This site on a transcriptional repressor from Verrucomicrobiota posed a problem of mixed chemistry. Acidic and basic side chains lay among leucines on its helices, beside a loop carrying glycine, histidine and arginine. A binder had to accommodate both signs of charge, nonpolar surface and exposed backbone within a small area.

Target sequence: MNCSSPSKKLDYALAVLKERGHRLTSPRRAILELMAEESRPLAAEDIRKQVERQNPCDLATVYRNMDTCLDAGIVQKCMLENGKILFELVGEHDHHHHIICRKCERTERINLCLADEMEEIATSLGFTEVDHVMELYGVCGDCRKAS

Starting antibody Fv: VH: EVQLVESGGGLIQPGGSLRLSCVVSGFTISNYAVSWIRQAPGKGLEWVSVIFSDGDTDYADSVKGRFTISRDSSQNTLYLQMNSLRAEDTAVYYCARQASALDAWGQGTLVTVSS VL: DIQMTQSPSPLSASVGDRVTITCQASQDIYNELNWYQQKPGKAPKLLIHDASTLQAGVPSRFSGSGSGTDFTFTISSLQPEDIATYYCQQDLNTPWTFGGGTKVEIK

Here is the predicted structure of the unmutated complex.
Amino acid sequence: MNCSSPSKKLDYALAVLKERGHRLTSPRRAILELMAEESRPLAAEDIRKQVERQNPCDLATVYRNMDTCLDAGIVQKCMLENGKILFELVGEHDHHHHIICRKCERTERINLCLADEMEEIATSLGFTEVDHVMELYGVCGDCRKAS
Amino acid sequence: EVQLVESGGGLIQPGGSLRLSCVVSGFTISNYAVSWIRQAPGKGLEWVSVIFSDGDTDYADSVKGRFTISRDSSQNTLYLQMNSLRAEDTAVYYCARQASALDAWGQGTLVTVSS
Amino acid sequence: DIQMTQSPSPLSASVGDRVTITCQASQDIYNELNWYQQKPGKAPKLLIHDASTLQAGVPSRFSGSGSGTDFTFTISSLQPEDIATYYCQQDLNTPWTFGGGTKVEIK
């Protein structure tokens, strides 16, 4: 039997939380399973709705879990242009950015060579512990054709 | 170097109380789940209690209501308060840290409950 | 509560033999299964975590496999220093539970 196995991202996320001394409760596992199966970032309310089908789960529980996961580095935020926050499960050393359609919210991962170069420049200027925050916004091909 | 050192074991009469201590070094106790595990003479391992990094606790059914796990983060010390001791509580008591699993153990302290 | 059933117990084998110990969980524990070695008078030592991941410094003759409810621990070629009692343990849900142990002896 093979169709119910957790993904590598799920296994990594659970291991990181366990090593940080967190209890792996049923709601927490369900949230992480959902996020590992999804190919796109999710809003907290969407996470709550889908998890609630099998486990009692309110929005406060989702946000507390996202805070814990953000602190552990296994979740990242993605901000829509209107300020709405989405959450995405990430793997070990997995840093990526998105291009987001302003009209339909289609989201694609991008390989960001320029961000790496900018961090190298910051390091050459004598900075350490360099971080960045970047999302791109545009109009996808499908939405452009419809206008 | 990660180390855990238990102390406070000894001989006690049934119904008595005893407090075990586990001083840890090489890690901050509040960053991990830490547990007490016991082993009766000639028997297998039995998990007793855990305290998680957020302070949540749990206990084996055999000790619920009688034992209390706690920690003092400023002294990097784990405690087990054992009340209403019974002969079946006689064991070597280990403290252990959980990382990926119970990856660091103390050498244990013997508790003997006997008339 | 999750019950862990471990077999065989005890086990006698010759130096160089392949030794296999099995552990069965009473419910799905995914890969949340660990293996420990305990020599007489000593604290247990973690050998394998998450069913199959070898702890650093543990000889490669030790291995683990399985997921769900059925798990296997293997010593590919038994050495004299491997005389010990071996325990499986689930850490999915409290109460965390150990198997009954398998004492491995040289015959």
């Amino acid at each position: 039997m093979n169709c119910s196995s957790p993904s590598k991202k799920l296994d990594y996320a659970l291991a990181v939380l366990k090593e940080r001394g967190h209890r792996l409760t049923s709601p927490r596992r369900a949230i992480l399973e959902l996020m590992a199966e999804e190919s796109r970032p999710l809003a907290a309310e969407d996470i709550r709705k889908q998890v609630e089908r099998q486990n009692p789960c309110d929005l406060a529980t989702v946000y507390r879990n996202m805070d814990t996961c953000l602190d552990a580095g296994i979740v990242q935020k993605c901000m829509l242009e209107n300020g709405k926050i989405l959450f995405e499960l990430v793997g070990e050393h997995d840093h990526h950015h998105h291009i987001i359609c302003r009209k339909c919210e289609r989201t694609e991962r991008i390989n960001l060579c320029l961000a790496d170069e900018m961090e190298e420049i910051a390091t050459s200027l004598g900075f350490t512990e360099v971080d960045h925050v970047m999302e791109l916004y545009g109009v996808c091909g499908d939405c452009r054709k419809a206008s | 170097e990660v180390q855990l050192v238990e102390s406070g074991g000894g001989l006690i009469q049934p119904g008595g109380s005893l407090r075990l201590s586990c001083v840890v070094s090489g890690f901050t106790i509040s960053n991990y789940a830490v547990s007490w595990i016991r082993q009766a003479p000639g028997k297998g391992l039995e998990w007793v209690s855990v305290i998680f990094s957020d302070g949540d606790t749990d206990y084996a059914d055999s000790v619920k209501g009688r034992f209390t796990i706690s920690r003092d983060s400023s002294q990097n010390t784990l405690y087990l308060q054992m009340n209403s001791l019974r002969a079946e509580d006689t064991a070597v008591y280990y403290c252990a840290r959980q990382a990926s699993a119970l990856d660091a153990w103390g050498q244990g302290t013997l508790v003997t409950v006997s008339s | 509560d999750i019950q862990m059933t471990q077999s065989p117990s005890p086990l006698s084998a010759s130096v160089g033999d392949r030794v296999t110990i099995t552990c069965q969980a009473s419910q799905d524990i995914y890969n949340e299964l660990n293996w420990y070695q305990q020599k007489p008078g000593k604290a247990p030592k973690l050998l394998i975590h998450d069913a199959s991941t070898l702890q650093a410094g543990v000889p490669s003759r030790f291995s683990g496999s399985g997921s769900g409810t059925d798990f296997t621990f293997t010593i590919s070629s038994l050495q004299p220093e491997d005389i010990a009692t071996y325990y499986c343990q689930q850490d999915l849900n409290t109460p965390w539970t150990f198997g009954g142990g398998t004492k491995v002896e040289i015959k």

All structures and binding effects described here were computed and would need confirming by experiment. Residues are numbered sequentially along each chain, not by an antibody scheme. Binder residues are marked heavy or light, and unmarked residues belong to the target.

At the start, light E32, light D50 and light D91 formed salt bridges with K18, while heavy D56 and heavy D58 paired with R23. Heavy A33, heavy F52 and heavy S53 lay against the loop from G21 to R23. Each mutant was compared with its parent, the best design up to that point.

## Mutant 1

Heavy Y32E + heavy A33L gave a large predicted loss. In the parent, heavy Y32 had grazed E19 and G21, and heavy A33 had rested on G21. The mutant could not be placed reliably, so its contacts were unknown. Leucine may have crowded the loop, or glutamate may have repelled E19.

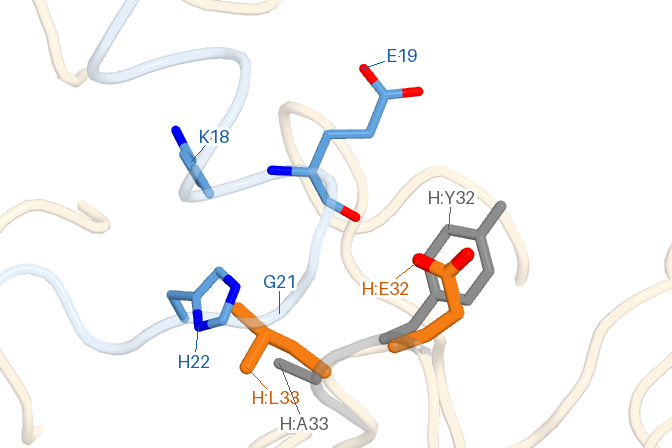
Heavy Y32E + heavy A33L overlaid on the parent's pose, with old side chains gray, new ones orange, and target K18, E19, G21 and H22 blue. Each close-up shows one of several predicted models, with close polar atoms joined by dashes; a bond that most other predictions lack is treated as absent in the text.

## Mutant 2

With heavy N31D + heavy S100R + light Y30W, predicted binding was essentially unchanged, and the starting design remained the parent. Heavy R100 kept the backbone hydrogen bond to K18 and added packing against A15, while the backbone of light L92 gained a hydrogen bond to R29. Heavy D31 stayed peripheral, and light W30, like the tyrosine before it, found no lasting contact.

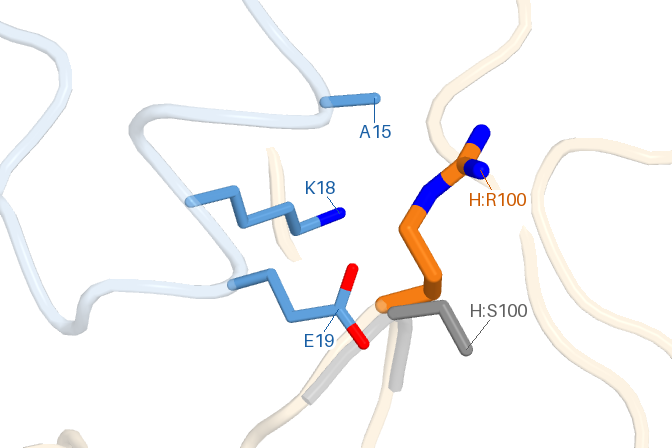
Heavy S100R beside A15, K18 and E19.

## Mutant 3

Heavy S100R + light Y30W + light E32Q was a better predicted binder and became the parent. Heavy R100 again reached A15 and kept its backbone bond to K18, now adding a salt bridge to E19. Light W30 settled against L10, L14, R29 and E33, where a broad ring could cover both leucines and the carbon stems of charged side chains.

Light Q32 traded salt bridges with K18 and R29 for a hydrogen bond to K18 and packing on L14. Light L92 and light N93 engaged R29, though heavy A99 lost its packing on E19. Glutamine may have helped the tryptophan settle, but mutant 2 also differed by carrying heavy N31D, so the comparison did not isolate that effect.

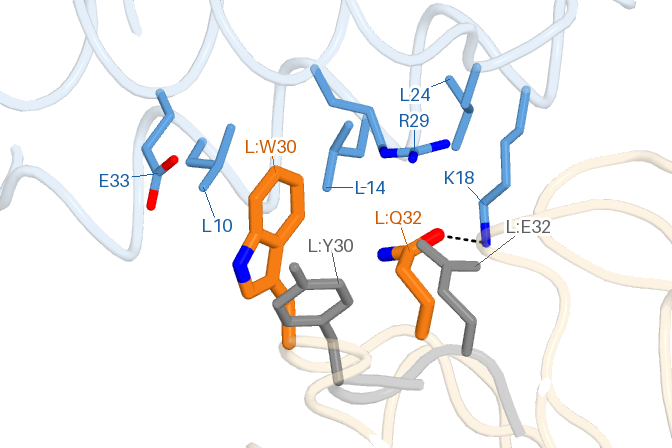
Light Y30W + light E32Q among L10, L14, K18, L24, R29 and E33.

## Mutant 4

Computed binding went down with heavy F52Y + light Q32S. Light S32 lost the glutamine's contacts with L14 and K18, probably because serine was too short. The salt bridge from light D50 to K18 also disappeared, as did packing between light W30 and R29. Heavy Y52 retained H22 and R23 and added G21, so the missing contacts lay mostly on the light chain.

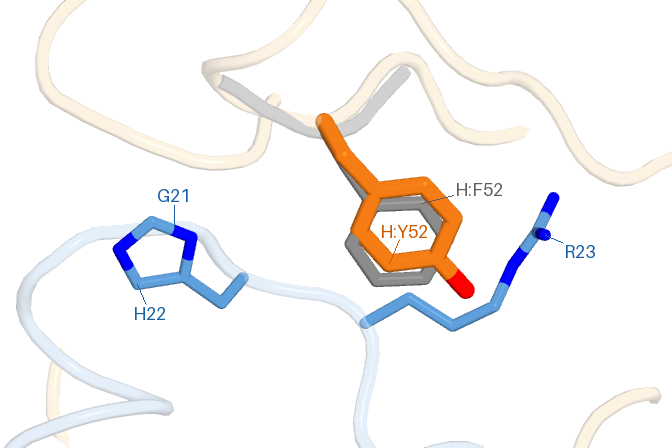
Heavy F52Y with G21, H22 and R23.

## Mutant 5

Heavy A99Q + light W30L + light N93H was predicted to impair binding. Light L30 only skimmed the patch that tryptophan had covered, suggesting that a nonpolar side chain also needed breadth there. Light H93 still hydrogen-bonded to R29 and packed against it. Heavy Q99 remained marginal, and heavy A33 lost its packing on G21.

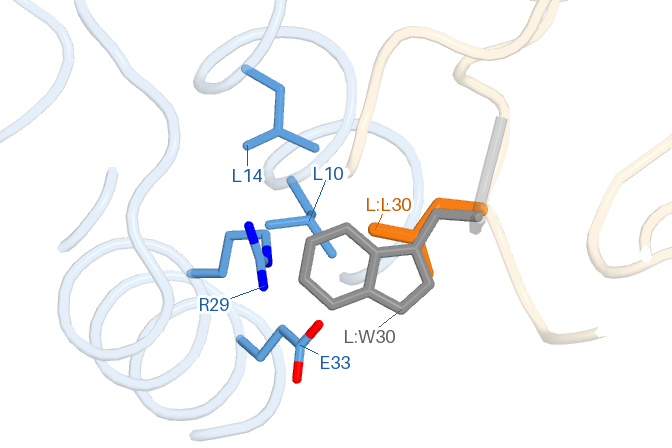
Light W30L near L10, L14, R29 and E33.

## Mutant 6

For heavy N31Q + heavy A33H + light D50N, predicted binding was far weaker. No dependable pose emerged to explain why. Judging from the parent, histidine may have been too bulky where heavy A33 met G21, and light D50N removed a charge that had paired with K18. Heavy N31 had made only glancing contact.

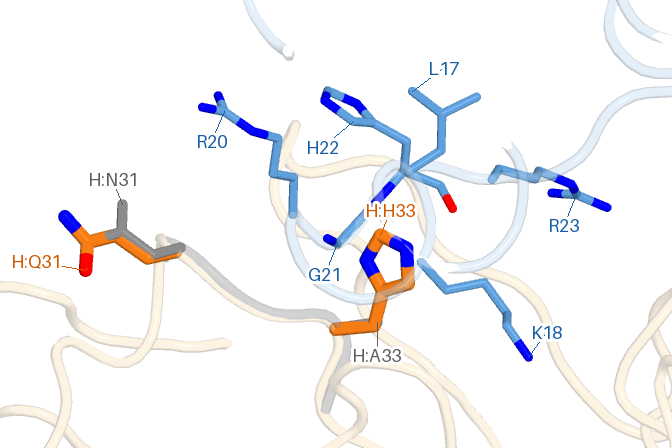
Heavy N31Q + heavy A33H superimposed on the parent's pose near K18, R20, G21, H22 and R23.

## Mutant 7

Heavy F52Y + light W30Y + light L92S was a poorer predicted binder. Light Y30 packed on L10 and R29 and hydrogen-bonded to E33, but no longer covered L14. Light S92 exchanged packing on R29 for a backbone hydrogen bond, and light Q32 switched its hydrogen bond from K18 to R29. Heavy Y52 added contact with G21, while R23 lost heavy D58 packing and its bond to light T94. The new polar contacts apparently did not repay these losses.

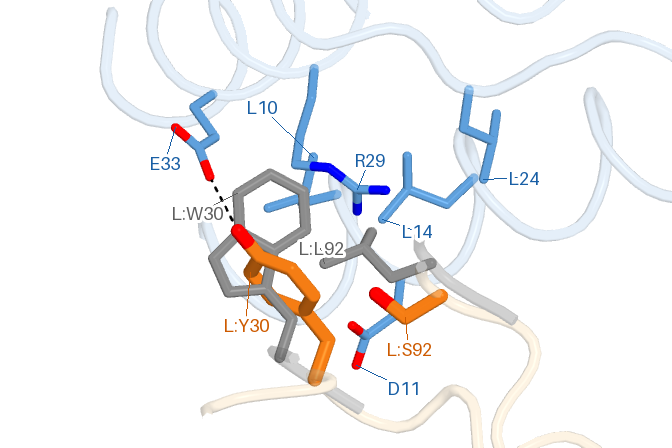
Light W30Y + light L92S with L10, L14, R29 and E33.

## Mutant 8

Heavy F52H + light D50N + light N93Y sent computed binding sharply down. Heavy H52 kept R23 but lost H22, and R23 again lost heavy D58 packing and the light T94 hydrogen bond. Neutral light N50 gave up the salt bridge to K18, while light Y93 packed on R29 without the asparagine's hydrogen bond. Weakening the partners of several basic residues at once may explain the size of the drop.

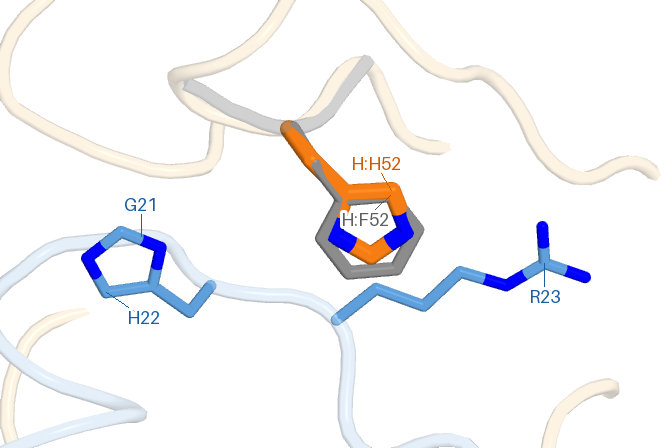
Heavy F52H beside G21, H22 and R23.

## Mutant 9

The replacements heavy S53D + light W30Q + light N31Y were predicted to impair binding severely. The mutant's placement was too uncertain to assign contacts. Heavy S53 had hydrogen-bonded to the backbone of R20 and G21, a close fit that a charged aspartate lacking the hydroxyl donor might not reproduce. Light W30Q also removed the ring over the leucines, whereas light N31 had only brushed D11.

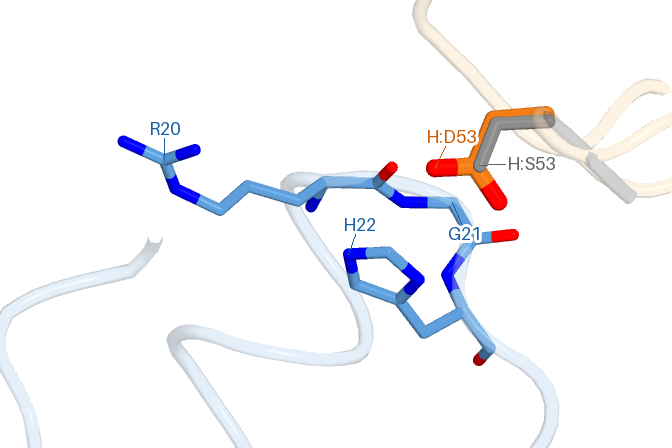
Heavy S53D laid onto the parent's pose beside R20, G21 and H22.

## Mutant 10

Heavy R100H + light W30F + light L92P produced a large predicted loss. Heavy H100 left A15 and held E19 through packing and a hydrogen bond in place of the salt bridge. Light F30 touched the same residues as tryptophan, but light P92 lost the packing on R29, and proline may have constrained its loop. Light D28 also came close to E33, bringing like charges together.

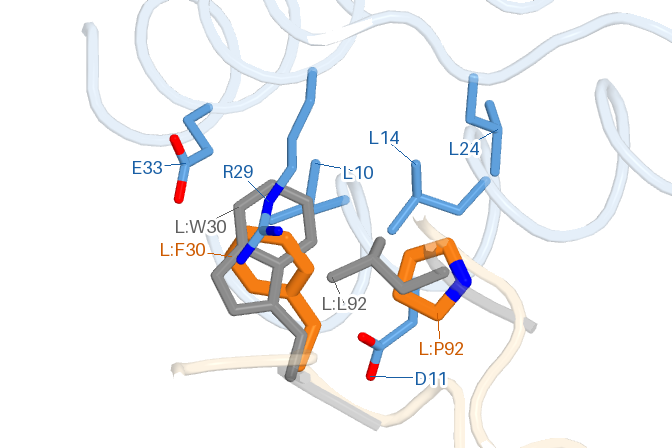
Light W30F + light L92P near L10, L14, L24, R29 and E33.

## Mutant 11

Predicted binding was much weaker with heavy Y32T + light N31I. Heavy T32 remained at the fringe of the target loop, and light I31 lost a faint contact with D11. Neighbouring light W30, however, gave up L10, R29 and E33 and gained packing on D11. The replaced residues' own contacts explained little, so the cost may have come through this shift of the tryptophan.

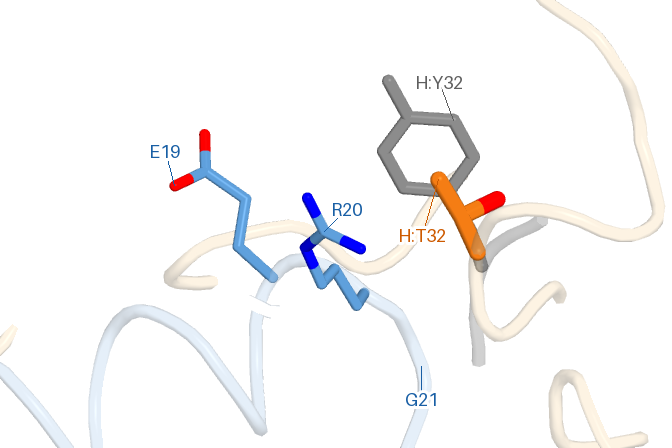
Heavy Y32T with E19, R20 and G21.

## Mutant 12

Heavy N31D + light N93L lowered computed binding. Light L93 packed on R29, but its side chain could not make the hydrogen bond that asparagine had supplied, a plausible source of the loss. Heavy D31 still only grazed the target. Elsewhere, heavy A33 lost its packing on G21, and the backbone of heavy T57 gained a bond to R23.

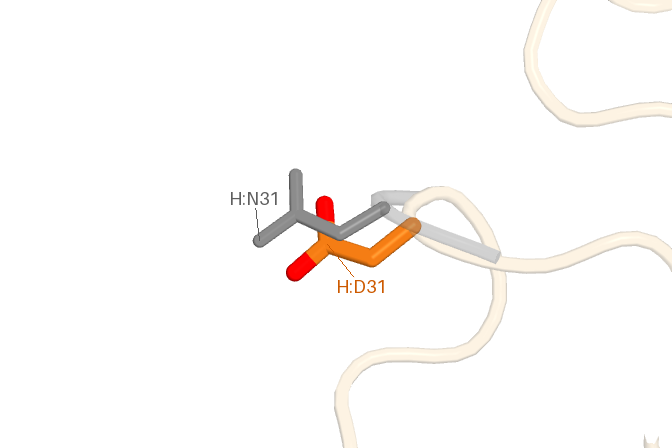
Heavy N31D, with no target residue close enough to be drawn.

## Mutant 13

Heavy Y32H + light N31K gave a predicted gain, and both replacements were carried forward into the new parent. Heavy H32 hydrogen-bonded to the backbone of E19, which tyrosine had merely brushed. Light K31 formed a salt bridge with D11, offering reach and positive charge that asparagine lacked. Each turned a marginal contact into a specific one, though their contributions were not separated.

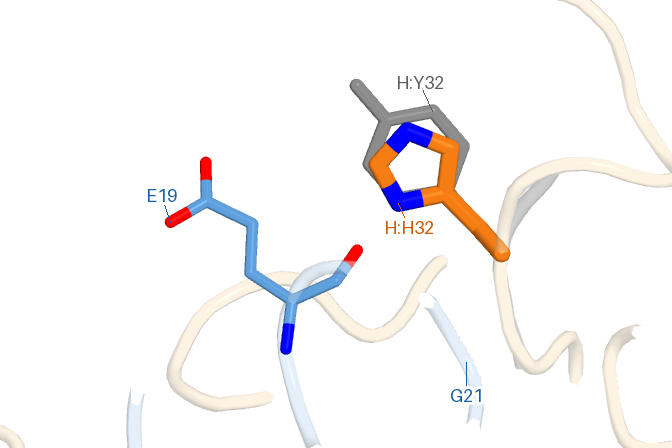
Heavy Y32H beside E19 and G21.

## Mutant 14

Heavy F52Y + heavy R100I + light Q32E was a far poorer predicted binder. Heavy I100 packed on A15 and K18 and made a backbone hydrogen bond to E19, but could not form the salt bridge. Light E32 regained a salt bridge to K18 yet left L14, and light W30 lost both L10 and L14. Heavy Y52 kept the phenylalanine's contacts, although heavy D58 stopped packing on R23. As in mutant 2, light E32 coincided with a poorly seated tryptophan, suggesting that the two positions were coupled.

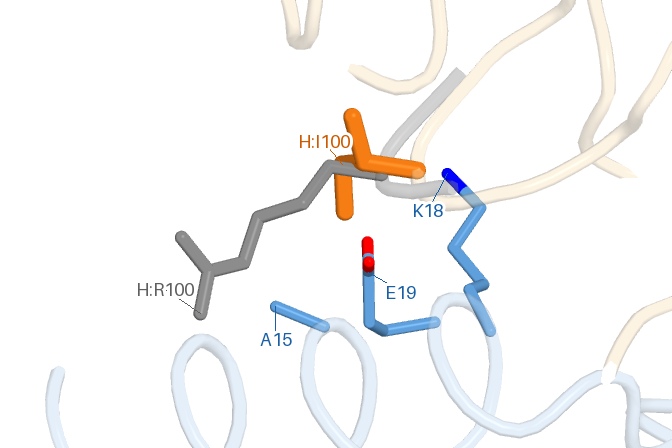
Heavy R100I with A15, K18 and E19.

## Mutant 15

Computed binding fell with heavy D56L + heavy R100K + light L92D. Heavy L56 lost the salt bridge to R23, and heavy K100, despite its charge, packed on E19 without forming one. Light D92 did gain a salt bridge to R29, but light W30 left L14 and E33 and hydrogen-bonded to D11. The new ion pair appeared insufficient to offset what had been given up.

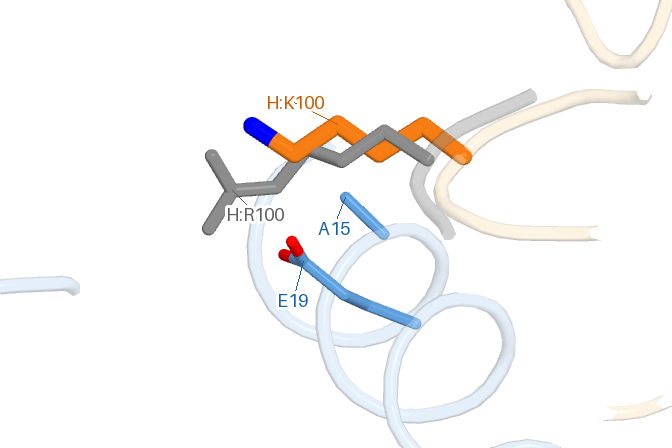
Heavy R100K near A15 and E19.

## Mutant 16

Heavy A33V + heavy S53T + light L92G led to a large predicted loss. Heavy V33 packed on G21, which alanine only grazed in this parent. Heavy T53 kept a hydrogen bond to the G21 backbone but lost the bond to R20 and the backbone-to-backbone bond with G21, while heavy H32 lost its bond to E19. The added branching may have disturbed a tight fit. Light G92 also gave up packing on R29, and light Q32 no longer packed on L14.

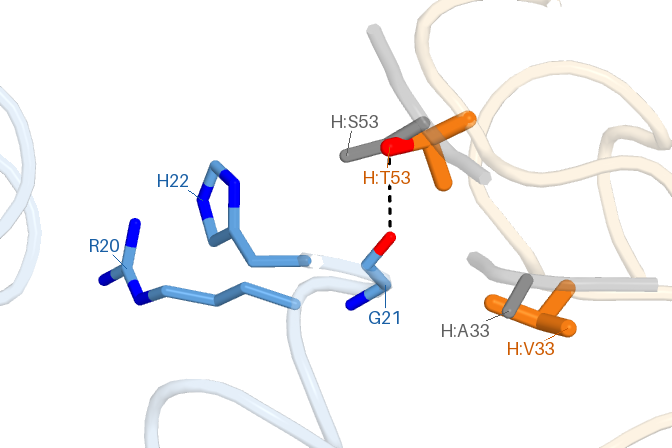
Heavy A33V + heavy S53T beside R20, G21 and H22.

## Mutant 17

With heavy R100S + light W30Y + light Q32D, predicted binding was weaker. Heavy S100 lost the arginine's packing and bonds, keeping only faint contact with K18 and E19. Light Y30 hydrogen-bonded to D11 instead of covering the leucines. Light D32 formed salt bridges with K18 and R29 but left L14, and light N93 lost its bond to R29. Extra charge pairing again seemed a poor exchange for the lost contacts.

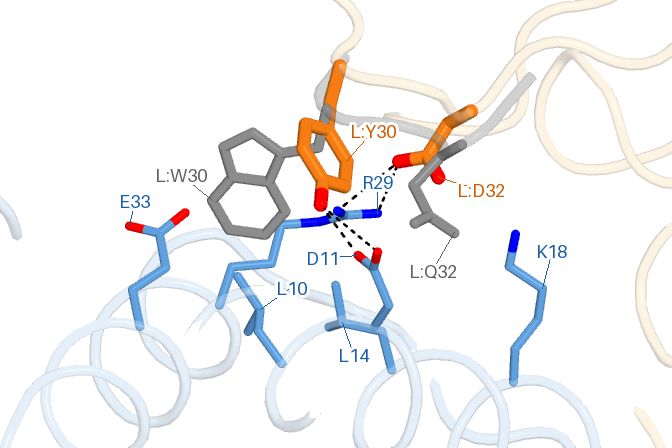
Light W30Y + light Q32D among L10, D11, L14, K18, R29 and E33.

## The resulting design

Mutant 13 was the best design overall, a far better predicted binder than the start, with a confidently modelled interface. It carried heavy Y32H + heavy S100R + light Y30W + light N31K + light E32Q.

Final sequence: VH: EVQLVESGGGLIQPGGSLRLSCVVSGFTISNHAVSWIRQAPGKGLEWVSVIFSDGDTDYADSVKGRFTISRDSSQNTLYLQMNSLRAEDTAVYYCARQARALDAWGQGTLVTVSS VL: DIQMTQSPSPLSASVGDRVTITCQASQDIWKQLNWYQQKPGKAPKLLIHDASTLQAGVPSRFSGSGSGTDFTFTISSLQPEDIATYYCQQDLNTPWTFGGGTKVEIK

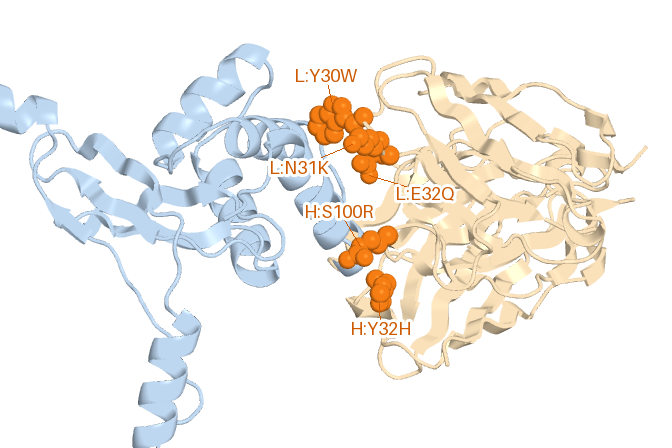
The whole final complex, with the target pale blue, the binder pale orange and side chains that differ from the start shown as orange spheres.

## What the predictions favored

On the helices, the predictions favored a broad aromatic side chain, light W30, over L10 and L14, with neutral light Q32 reaching both L14 and K18. The target's acidic residues were best met by long basic side chains, heavy R100 for E19 and light K31 for D11. Its basic residues kept acidic partners: light D50 and light D91 for K18, and heavy D56 and heavy D58 for R23, supported by a hydrogen bond from light T94. R29 was served by nonpolar packing from light L92 and a hydrogen bond from light N93.

Around the target loop, the favored arrangement was small heavy A33 and heavy S53 close to G21, aromatic heavy F52 against H22 and R23, and heavy H32 bonding to the E19 backbone.

The predictions argued against adding bulk or branching beside G21, removing the acids at light 50 or heavy 56, replacing heavy R100, and gaining a salt bridge at the expense of the tryptophan's packing. Because every mutant combined replacements, these preferences remained inferences about groups of changes.